A binder for this site on a bacterial HicB-like antitoxin domain has to deal with mixed chemistry. Strands and a neighbouring helix present aliphatic and aromatic side chains, interspersed with polar groups and bordered by glutamates. Covering the greasy parts can pay, but burying a polar group without a partner has a cost. The binder here is a nanobody, and each mutant is compared with the baseline, the best design so far. All structures and binding effects are model predictions, so experiments might show something different.

Target sequence: MLFTVIVSKEDNWYIAKCVENSVASQGKTIEEAIANLKETLELYYEGEEIQKPQMPPLITTIEVAV

Starting nanobody: QVQLVESGGGLVQPGGSLRLSCAASGFTIRFIIMGWYRQAPGKQRELVARFINEDATKYADSVKGRFTISGDNAKNTVYLQMNSLKPEDTAVYYCNAKGPASHFGGDKGEYWGQGTQVTVSS

In silico complex, binder last:
Amino acid sequence: MLFTVIVSKEDNWYIAKCVENSVASQGKTIEEAIANLKETLELYYEGEEIQKPQMPPLITTIEVAV
Amino acid sequence: QVQLVESGGGLVQPGGSLRLSCAASGFTIRFIIMGWYRQAPGKQRELVARFINEDATKYADSVKGRFTISGDNAKNTVYLQMNSLKPEDTAVYYCNAKGPASHFGGDKGEYWGQGTQVTVSS
């Protein structure tokens, strides 16, 4: 199952957040934060009946002259 | 050292309320799946509620609408507000923490408290 992840930086930590359920984790590198999030999501859904995945969001960027 | 300390249990009449607390030490509850489980005599331990943040909670069907789990990252504490208590809620309530082992600073990814007794009796 695919999940959408947004990574941000908070002080000296990277925060990885799952958009679909708001579960989050942290790490000292982007890769570590994502790996920790994956493990946390596996624990979060442990023993659960998982719904069919919804269509993932479309993500883009725009440039604004400011 | 990781430690979970429950408090707030006791004897209460049916229809009453109690608030359980789970004070965590040795790790920060942010990014940890925190939960309350309960075990009545002769029964299996069962999930009551779990929480990782305000937007990611789950409740057992038997307690929905009556119990509320919440967390306070600043106090490193998780709460279970139990309203409209029934005799069938009588059990030992255990705090649980699950997450990546690195978040606990060790090699284990799951910890339990010692439990607090809740007795609902007329």

Residues are numbered sequentially along each chain, without an antibody numbering scheme. At the start, the nanobody's CDR1 spans the target's strands and helix, CDR2 lies around target Val23, Tyr44 and Glu48, and CDR3 reaches target Asn36 and Glu39. Every change is made in the nanobody.

Gly99Asp, in CDR3, is predicted to be severely harmful. The glycine only grazes target Glu39 and Leu43, and the aspartate finds no lasting partner, while nearby Pro100 loses target Asn36. A carboxylate probably sits badly between an acid and a hydrophobic group, and any side chain may disturb the loop here.

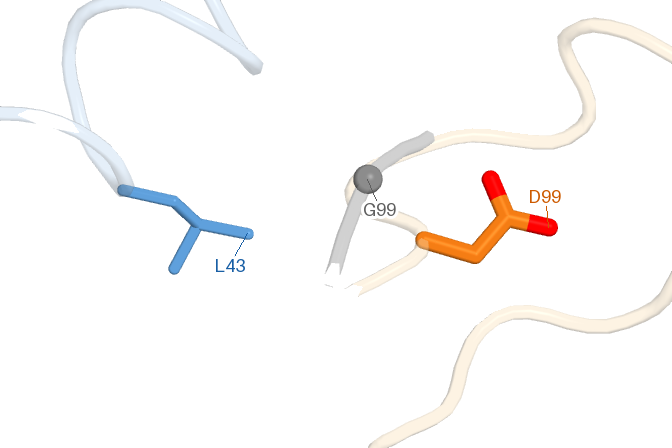
Gly99Asp near target Leu43, with the old side chain in gray, the new one in orange and target residues in blue. Each close-up shows one of several predicted models, with close polar atoms joined by dashes; only those that persist from model to model count as bonds in the text.

Pro100Val with Ser102Leu, both in CDR3, is predicted to be damaging. Valine keeps proline's contacts with target Asn36 and Glu39, whereas leucine loses the serine's faint touch on Asn36. The contacts explain little, though removing proline's ring may loosen the loop.

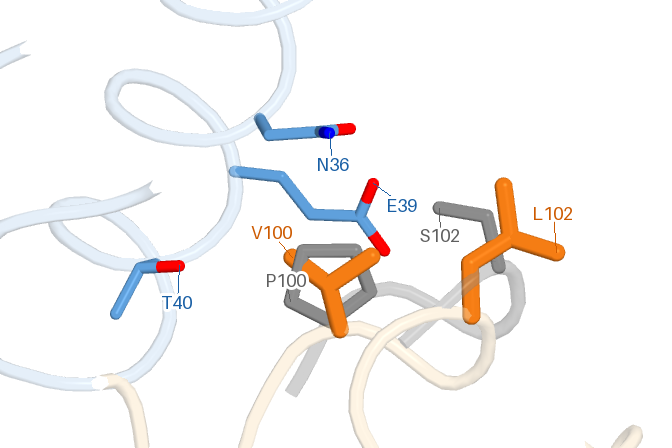
Pro100Val and Ser102Leu with target Asn36, Glu39 and Thr40.

Combining Phe31Leu in CDR1 with Ala56Leu in CDR2 is predicted to be harmful. Phe31 lies across target Ile15, Ala24, Ser25 and Gln26. Leucine no longer reaches Ile15, and the neighbouring Arg30 loses its salt bridge to target Glu10. Leu56 adds target Asn21 to its Tyr44 contact, which apparently does not compensate.

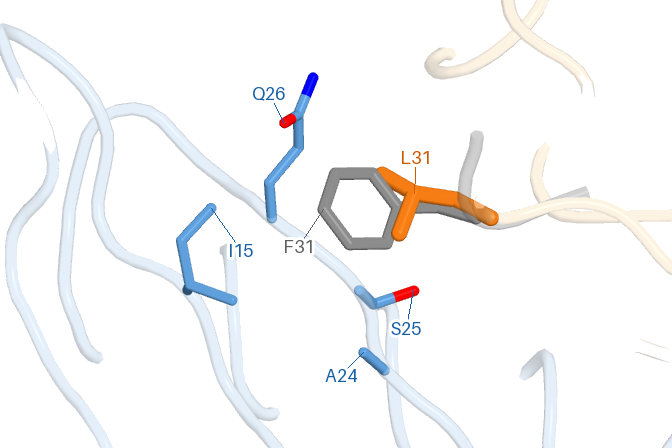
Phe31Leu with target Ile15, Ala24, Ser25 and Gln26.

For Phe31Val together with Ser102Gly, the predicted effect is very damaging. Valine retains only target Ser25 and Gln26, giving up the nonpolar Ile15 and Ala24, and Gly102 has no stable contact. Poorer coverage of the strands is a plausible cause, although the extra glycine could also make CDR3 floppier.

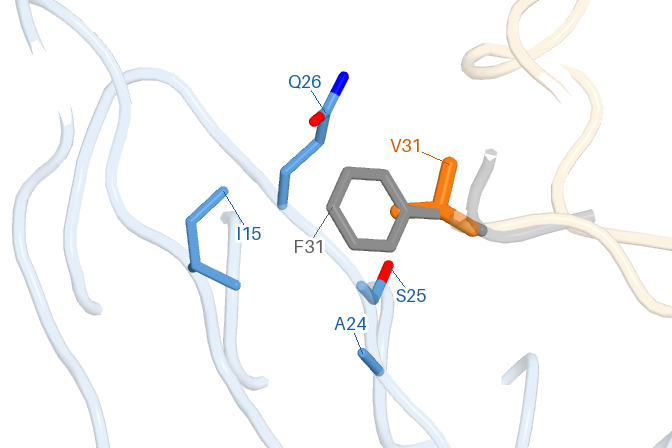
Phe31Val beside target Ile15, Ala24, Ser25 and Gln26.

Ile33Val, in CDR1, is predicted to be helpful. The shorter side chain releases target Thr40 but still rests against Leu43 and Tyr44. Meanwhile, the nanobody's Arg50 gains a salt bridge and a backbone hydrogen bond with target Glu46. Trimming one carbon may let the surfaces settle together differently. This mutant becomes the baseline.

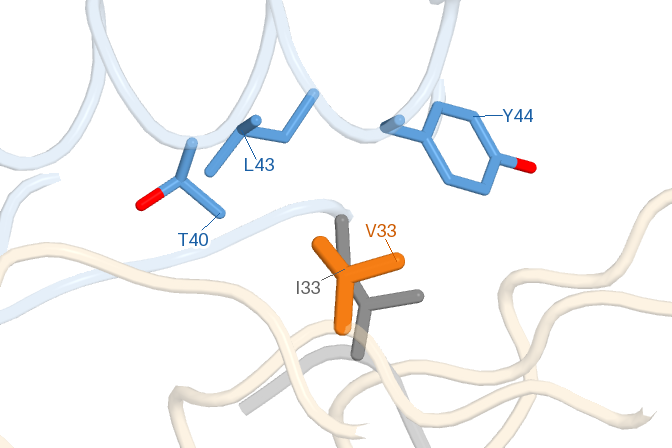
Ile33Val with target Thr40, Leu43 and Tyr44.

Ile52Phe, in CDR2, is predicted to be tolerated, with no clear gain. The ring adds target Thr40 and Leu43 to isoleucine's contacts with Val23 and Tyr44. However, the nanobody's Val33 and Arg50 both lose hold of Tyr44, and backbone hydrogen bonds rearrange. The larger group seems to gain contact at its neighbours' expense, and the baseline keeps isoleucine.

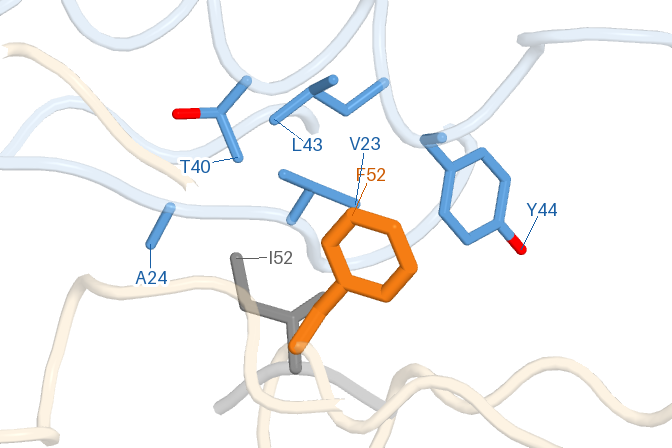
Ile52Phe among target Val23, Ala24, Thr40, Leu43 and Tyr44.

The pair Phe31Ile and Ile52Val is predicted to be strongly harmful. Val52 preserves the contacts with target Val23 and Tyr44, but Ile31 misses Ile15, and the bridge from Arg30 to target Glu10 breaks. Asn53 also shifts its hydrogen bond from the backbone of target Ala24 to that of Ser22. The losses in CDR1 echo the earlier pattern, though either change could contribute.

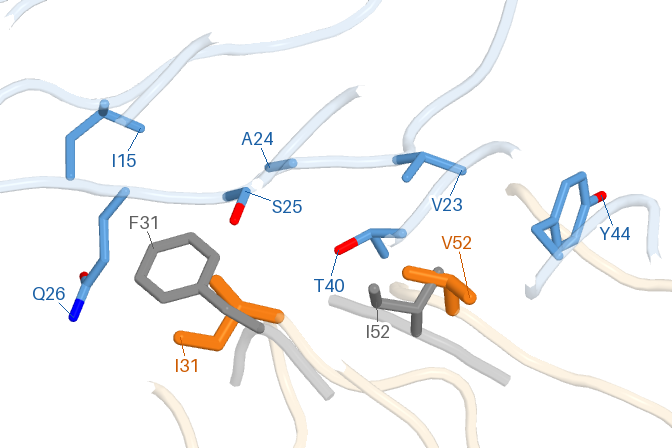
Phe31Ile and Ile52Val with target Ile15, Val23, Ala24, Gln26 and Tyr44.

On its own, Ile52Leu is predicted to be advantageous. Leucine stays on target Val23 and, in this model, leaves Tyr44. Asn53 again trades target Ala24 for the Ser22 backbone, and Val33 loses target Leu43. These contacts do not explain the gain; perhaps leucine's branching, farther from the backbone, fits the space better. Leu52 joins Val33 in the baseline.

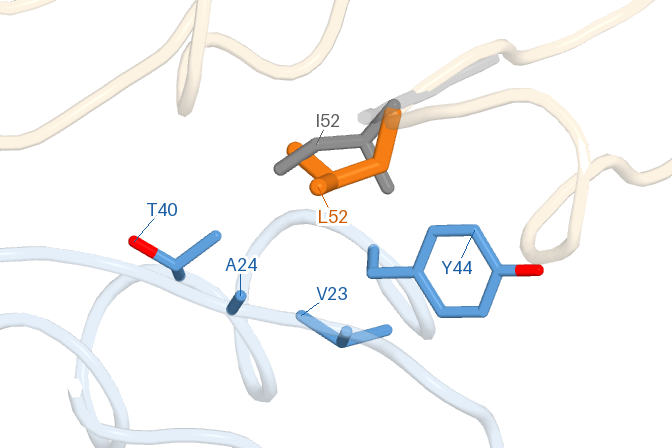
Ile52Leu with target Val23, Ala24, Thr40 and Tyr44.

Pro100Thr is predicted to be highly damaging. Threonine keeps target Glu39 but loses Asn36, and farther along CDR3, His103 gives up both its hydrogen bond to target Ser25 and its contact with Gln26. An effect three residues away suggests that proline helps set the shape of the loop.

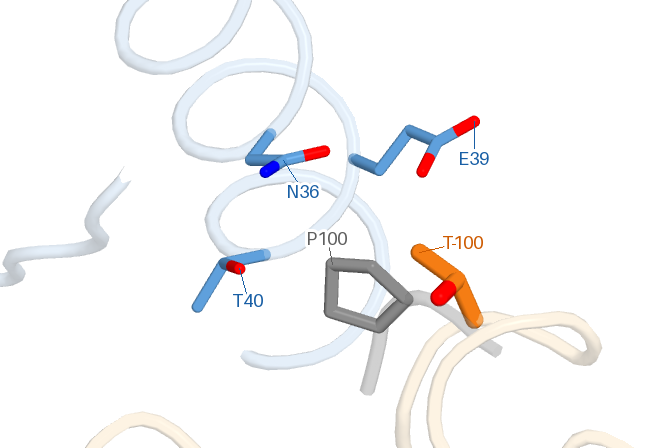
Pro100Thr beside target Asn36, Glu39 and Thr40.

With Arg50Tyr and Asp55Gly, both in CDR2, the prediction is severely harmful. Arg50 lies against target Tyr44 and Glu46, donates hydrogen bonds to their backbones and forms salt bridges with Glu46 and Glu48. Tyrosine merely brushes Tyr44. Gly55 drops weak contacts with target Asn21 and Ser22, and Asn53 loses its bond to Ser22. The arginine network looks like the larger loss, but the pair cannot establish that.

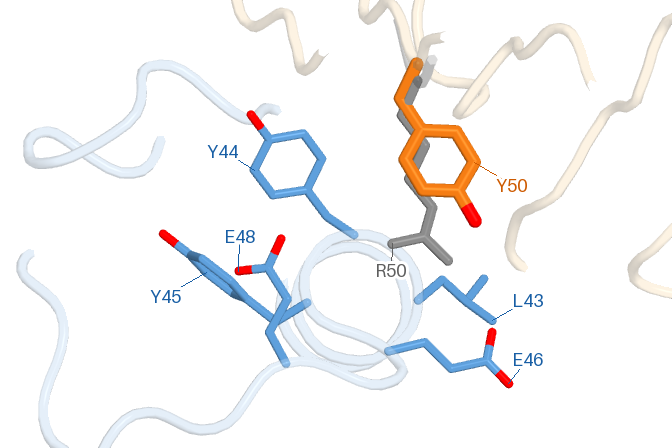
Arg50Tyr with target Tyr44, Glu46 and Glu48.

Glu110Asp, in CDR3, is predicted to be harmless but brings no benefit. Neither side chain engages the target consistently, and the charge is conserved, so little would be expected to move. The baseline retains glutamate.

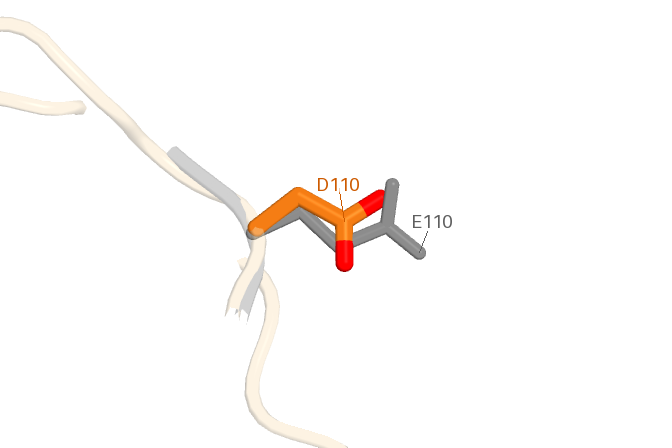
Glu110Asp, with no target residue close enough to be drawn.

Phe31Ile combined with Gly99Asp is predicted to be extremely damaging. The model cannot place this mutant reliably, so there are no new contacts to interpret. It removes the ring covering the target's strands and puts an acid near target Glu39, and each change has already appeared in a poor mutant.

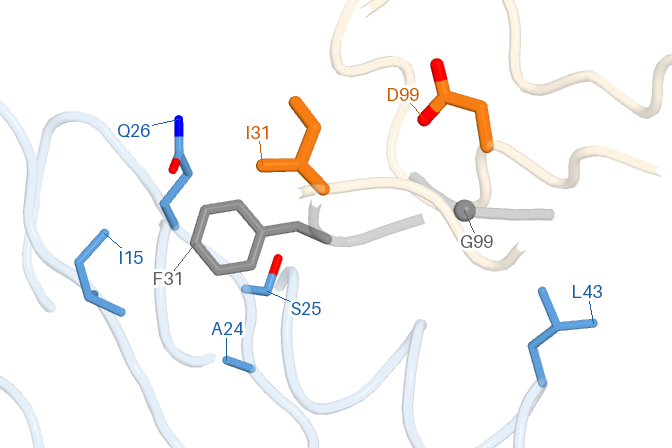
Phe31Ile and Gly99Asp with target Ile15, Ala24, Ser25, Gln26 and Leu43.

Lys58Ile in CDR2 with His103Phe in CDR3 is predicted to be helpful. Isoleucine keeps lysine's contacts with target Tyr44, Tyr45 and Glu48, without the salt bridge. Phenylalanine stays on target Asn36 but gives up histidine's Ser25 hydrogen bond and Gln26 contact. Arg50 also loses its salt bridge to target Glu46. Nonpolar side chains may be cheaper to bury here than the polar ones they replace, but neither change can be credited separately. Both enter the baseline.

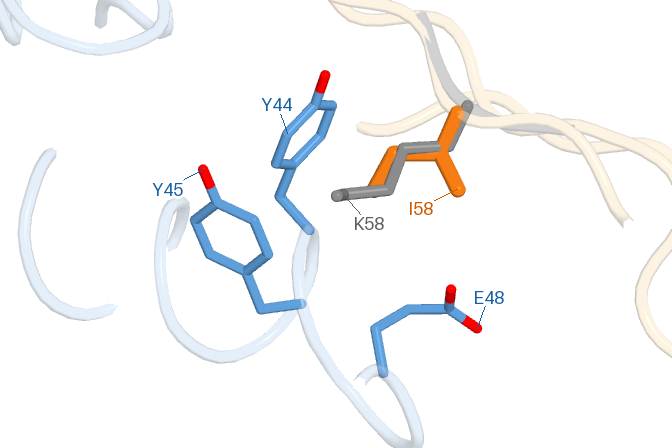
Lys58Ile against target Tyr44, Tyr45 and Glu48.

Phe31Tyr is predicted to be tolerated, performing about as well as the baseline, which stays unchanged. Tyrosine covers the same target residues, Ile15, Ala24, Ser25 and Gln26, although CDR2 sheds contacts with Ala24 and Ser22. Alongside the aliphatic replacements, this suggests that the broad ring matters and the hydroxyl adds little.

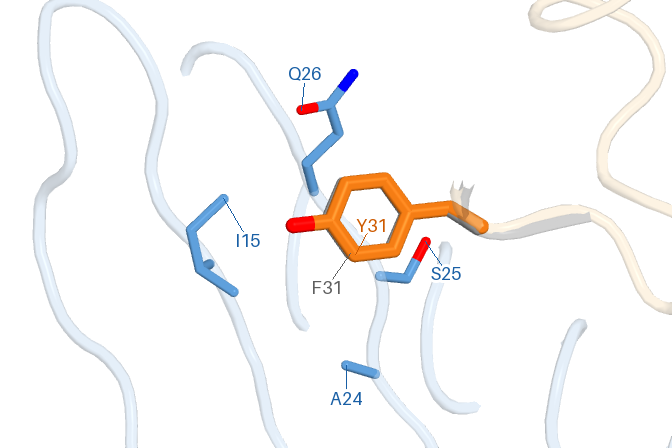
Phe31Tyr over target Ile15, Ala24, Ser25 and Gln26.

Gly99Ile is predicted to be harmful. Despite its bulk, isoleucine only skims target Leu43. CDR3 rearranges: Pro100 moves from target Asn36 to Leu43, while Ala101 and Ser102 gain hydrogen bonds to Glu39 and Asn36. Arg50 also loses close contact with target Glu46. The new bonds seem not to repay the displacement.

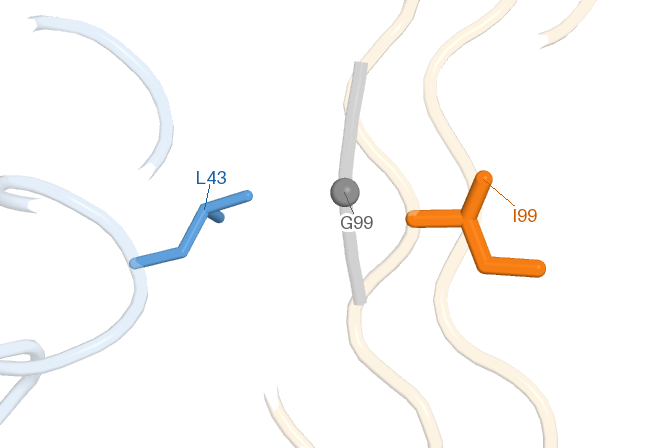
Gly99Ile next to target Leu43.

Together, Asn53Val in CDR2 and Phe103Ser in CDR3 are predicted to be very damaging. Valine's side chain cannot replace asparagine's hydrogen bond to the backbone of target Ser22, and Leu52 and Ala56 lose contacts along the same strand. Serine, meanwhile, loses the ring's contact with target Asn36. Two loops lose a hold at once, so their shares of the cost are unknown.

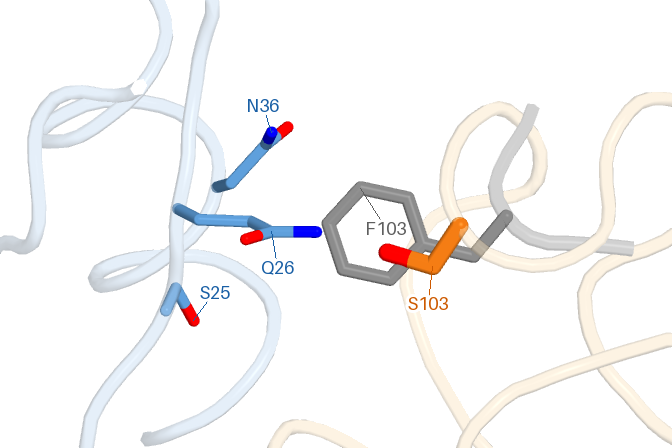
Phe103Ser with target Ser25, Gln26 and Asn36.

Arg50Phe alone is predicted to be severely harmful. The ring still meets target Tyr44, but it loses Glu46 and cannot donate hydrogen bonds to either backbone. Like the tyrosine mutant, this suggests that aromatic bulk is no substitute for a long, positively charged donor beside this acidic loop.

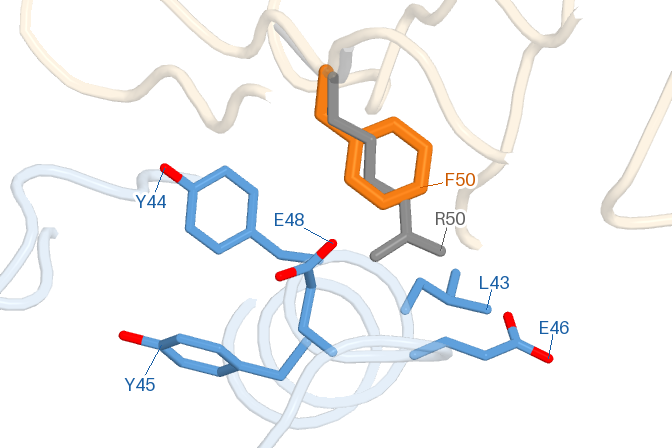
Arg50Phe with target Tyr44, Glu46 and Glu48.

For Gly99Met, the predicted result is damaging. Methionine makes only marginal contact with target Leu43 and shifts CDR3 much as isoleucine does, with Phe103 also leaving target Asn36. Acidic, branched and flexible side chains all fare worse than glycine, which points to a need for its small size or backbone freedom.

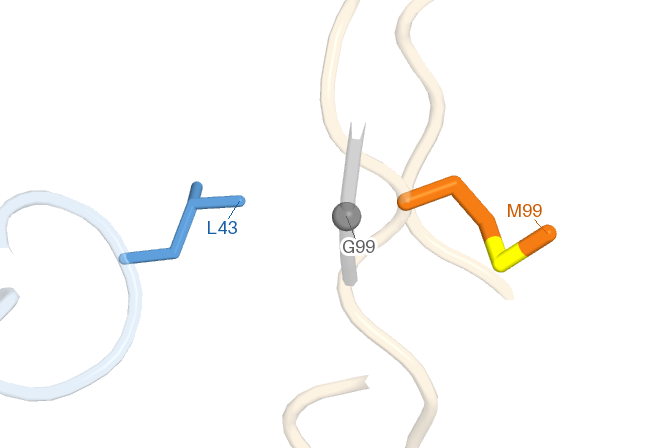
Gly99Met next to target Leu43.

Pro100Asn is predicted to be harmful. Asparagine keeps the contacts with target Asn36 and Glu39 and even adds a hydrogen bond to Glu39. The contacts therefore do not account for the result, but losing proline's backbone restraint would fit all the replacements tried here.

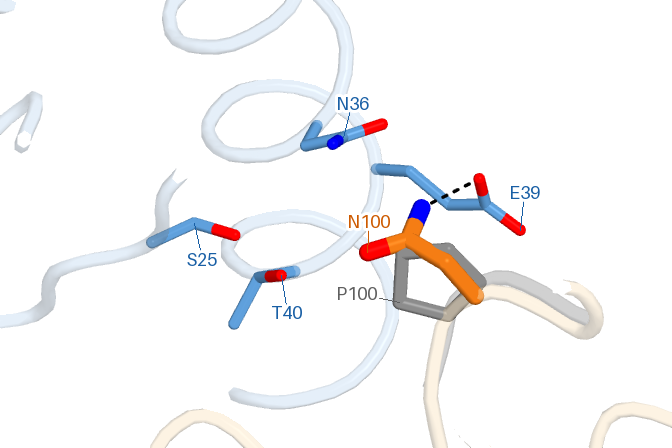
Pro100Asn with target Ser25, Asn36, Glu39 and Thr40.

The best design carries Ile33Val, Ile52Leu, Lys58Ile and His103Phe. It is predicted to bind far better than the starting nanobody, and its interface is modelled with confidence.

Final nanobody: QVQLVESGGGLVQPGGSLRLSCAASGFTIRFIVMGWYRQAPGKQRELVARFLNEDATIYADSVKGRFTISGDNAKNTVYLQMNSLKPEDTAVYYCNAKGPASFFGGDKGEYWGQGTQVTVSS

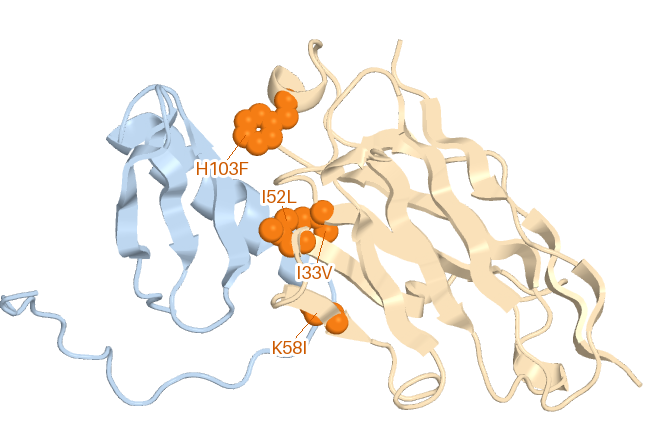
The final complex, with the target in pale blue, the nanobody in pale orange and the changed side chains as orange spheres.

For this target, the predictions favor a compact hydrophobic cluster around its Val23, Leu43, Tyr44 and Tyr45. The nanobody supplies Val33, Leu52 and Ile58, with Leu52 reaching target Val23, Ala24, Thr40 and Tyr44 in the final model. An aromatic ring at position 31 suits the strand surface around target Ile15. Phe103 covers target Asn36, though its benefit is seen only together with Ile58.

The favored polar anchors are Arg50, bonded to the backbones of target Tyr44 and Glu46, and probably Asn53, bonded to the Ser22 backbone. Salt bridges from Arg30 to target Glu10 and from Lys98 to target Glu46 complete the modelled interface, although neither position is varied. In CDR3, the predictions favor keeping Gly99 and Pro100, apparently for loop shape. They argue against smaller aliphatic groups at 31, aromatics at 50 and side chains at 99, especially an acid, and against assuming that an extra contact or hydrogen bond makes a better design.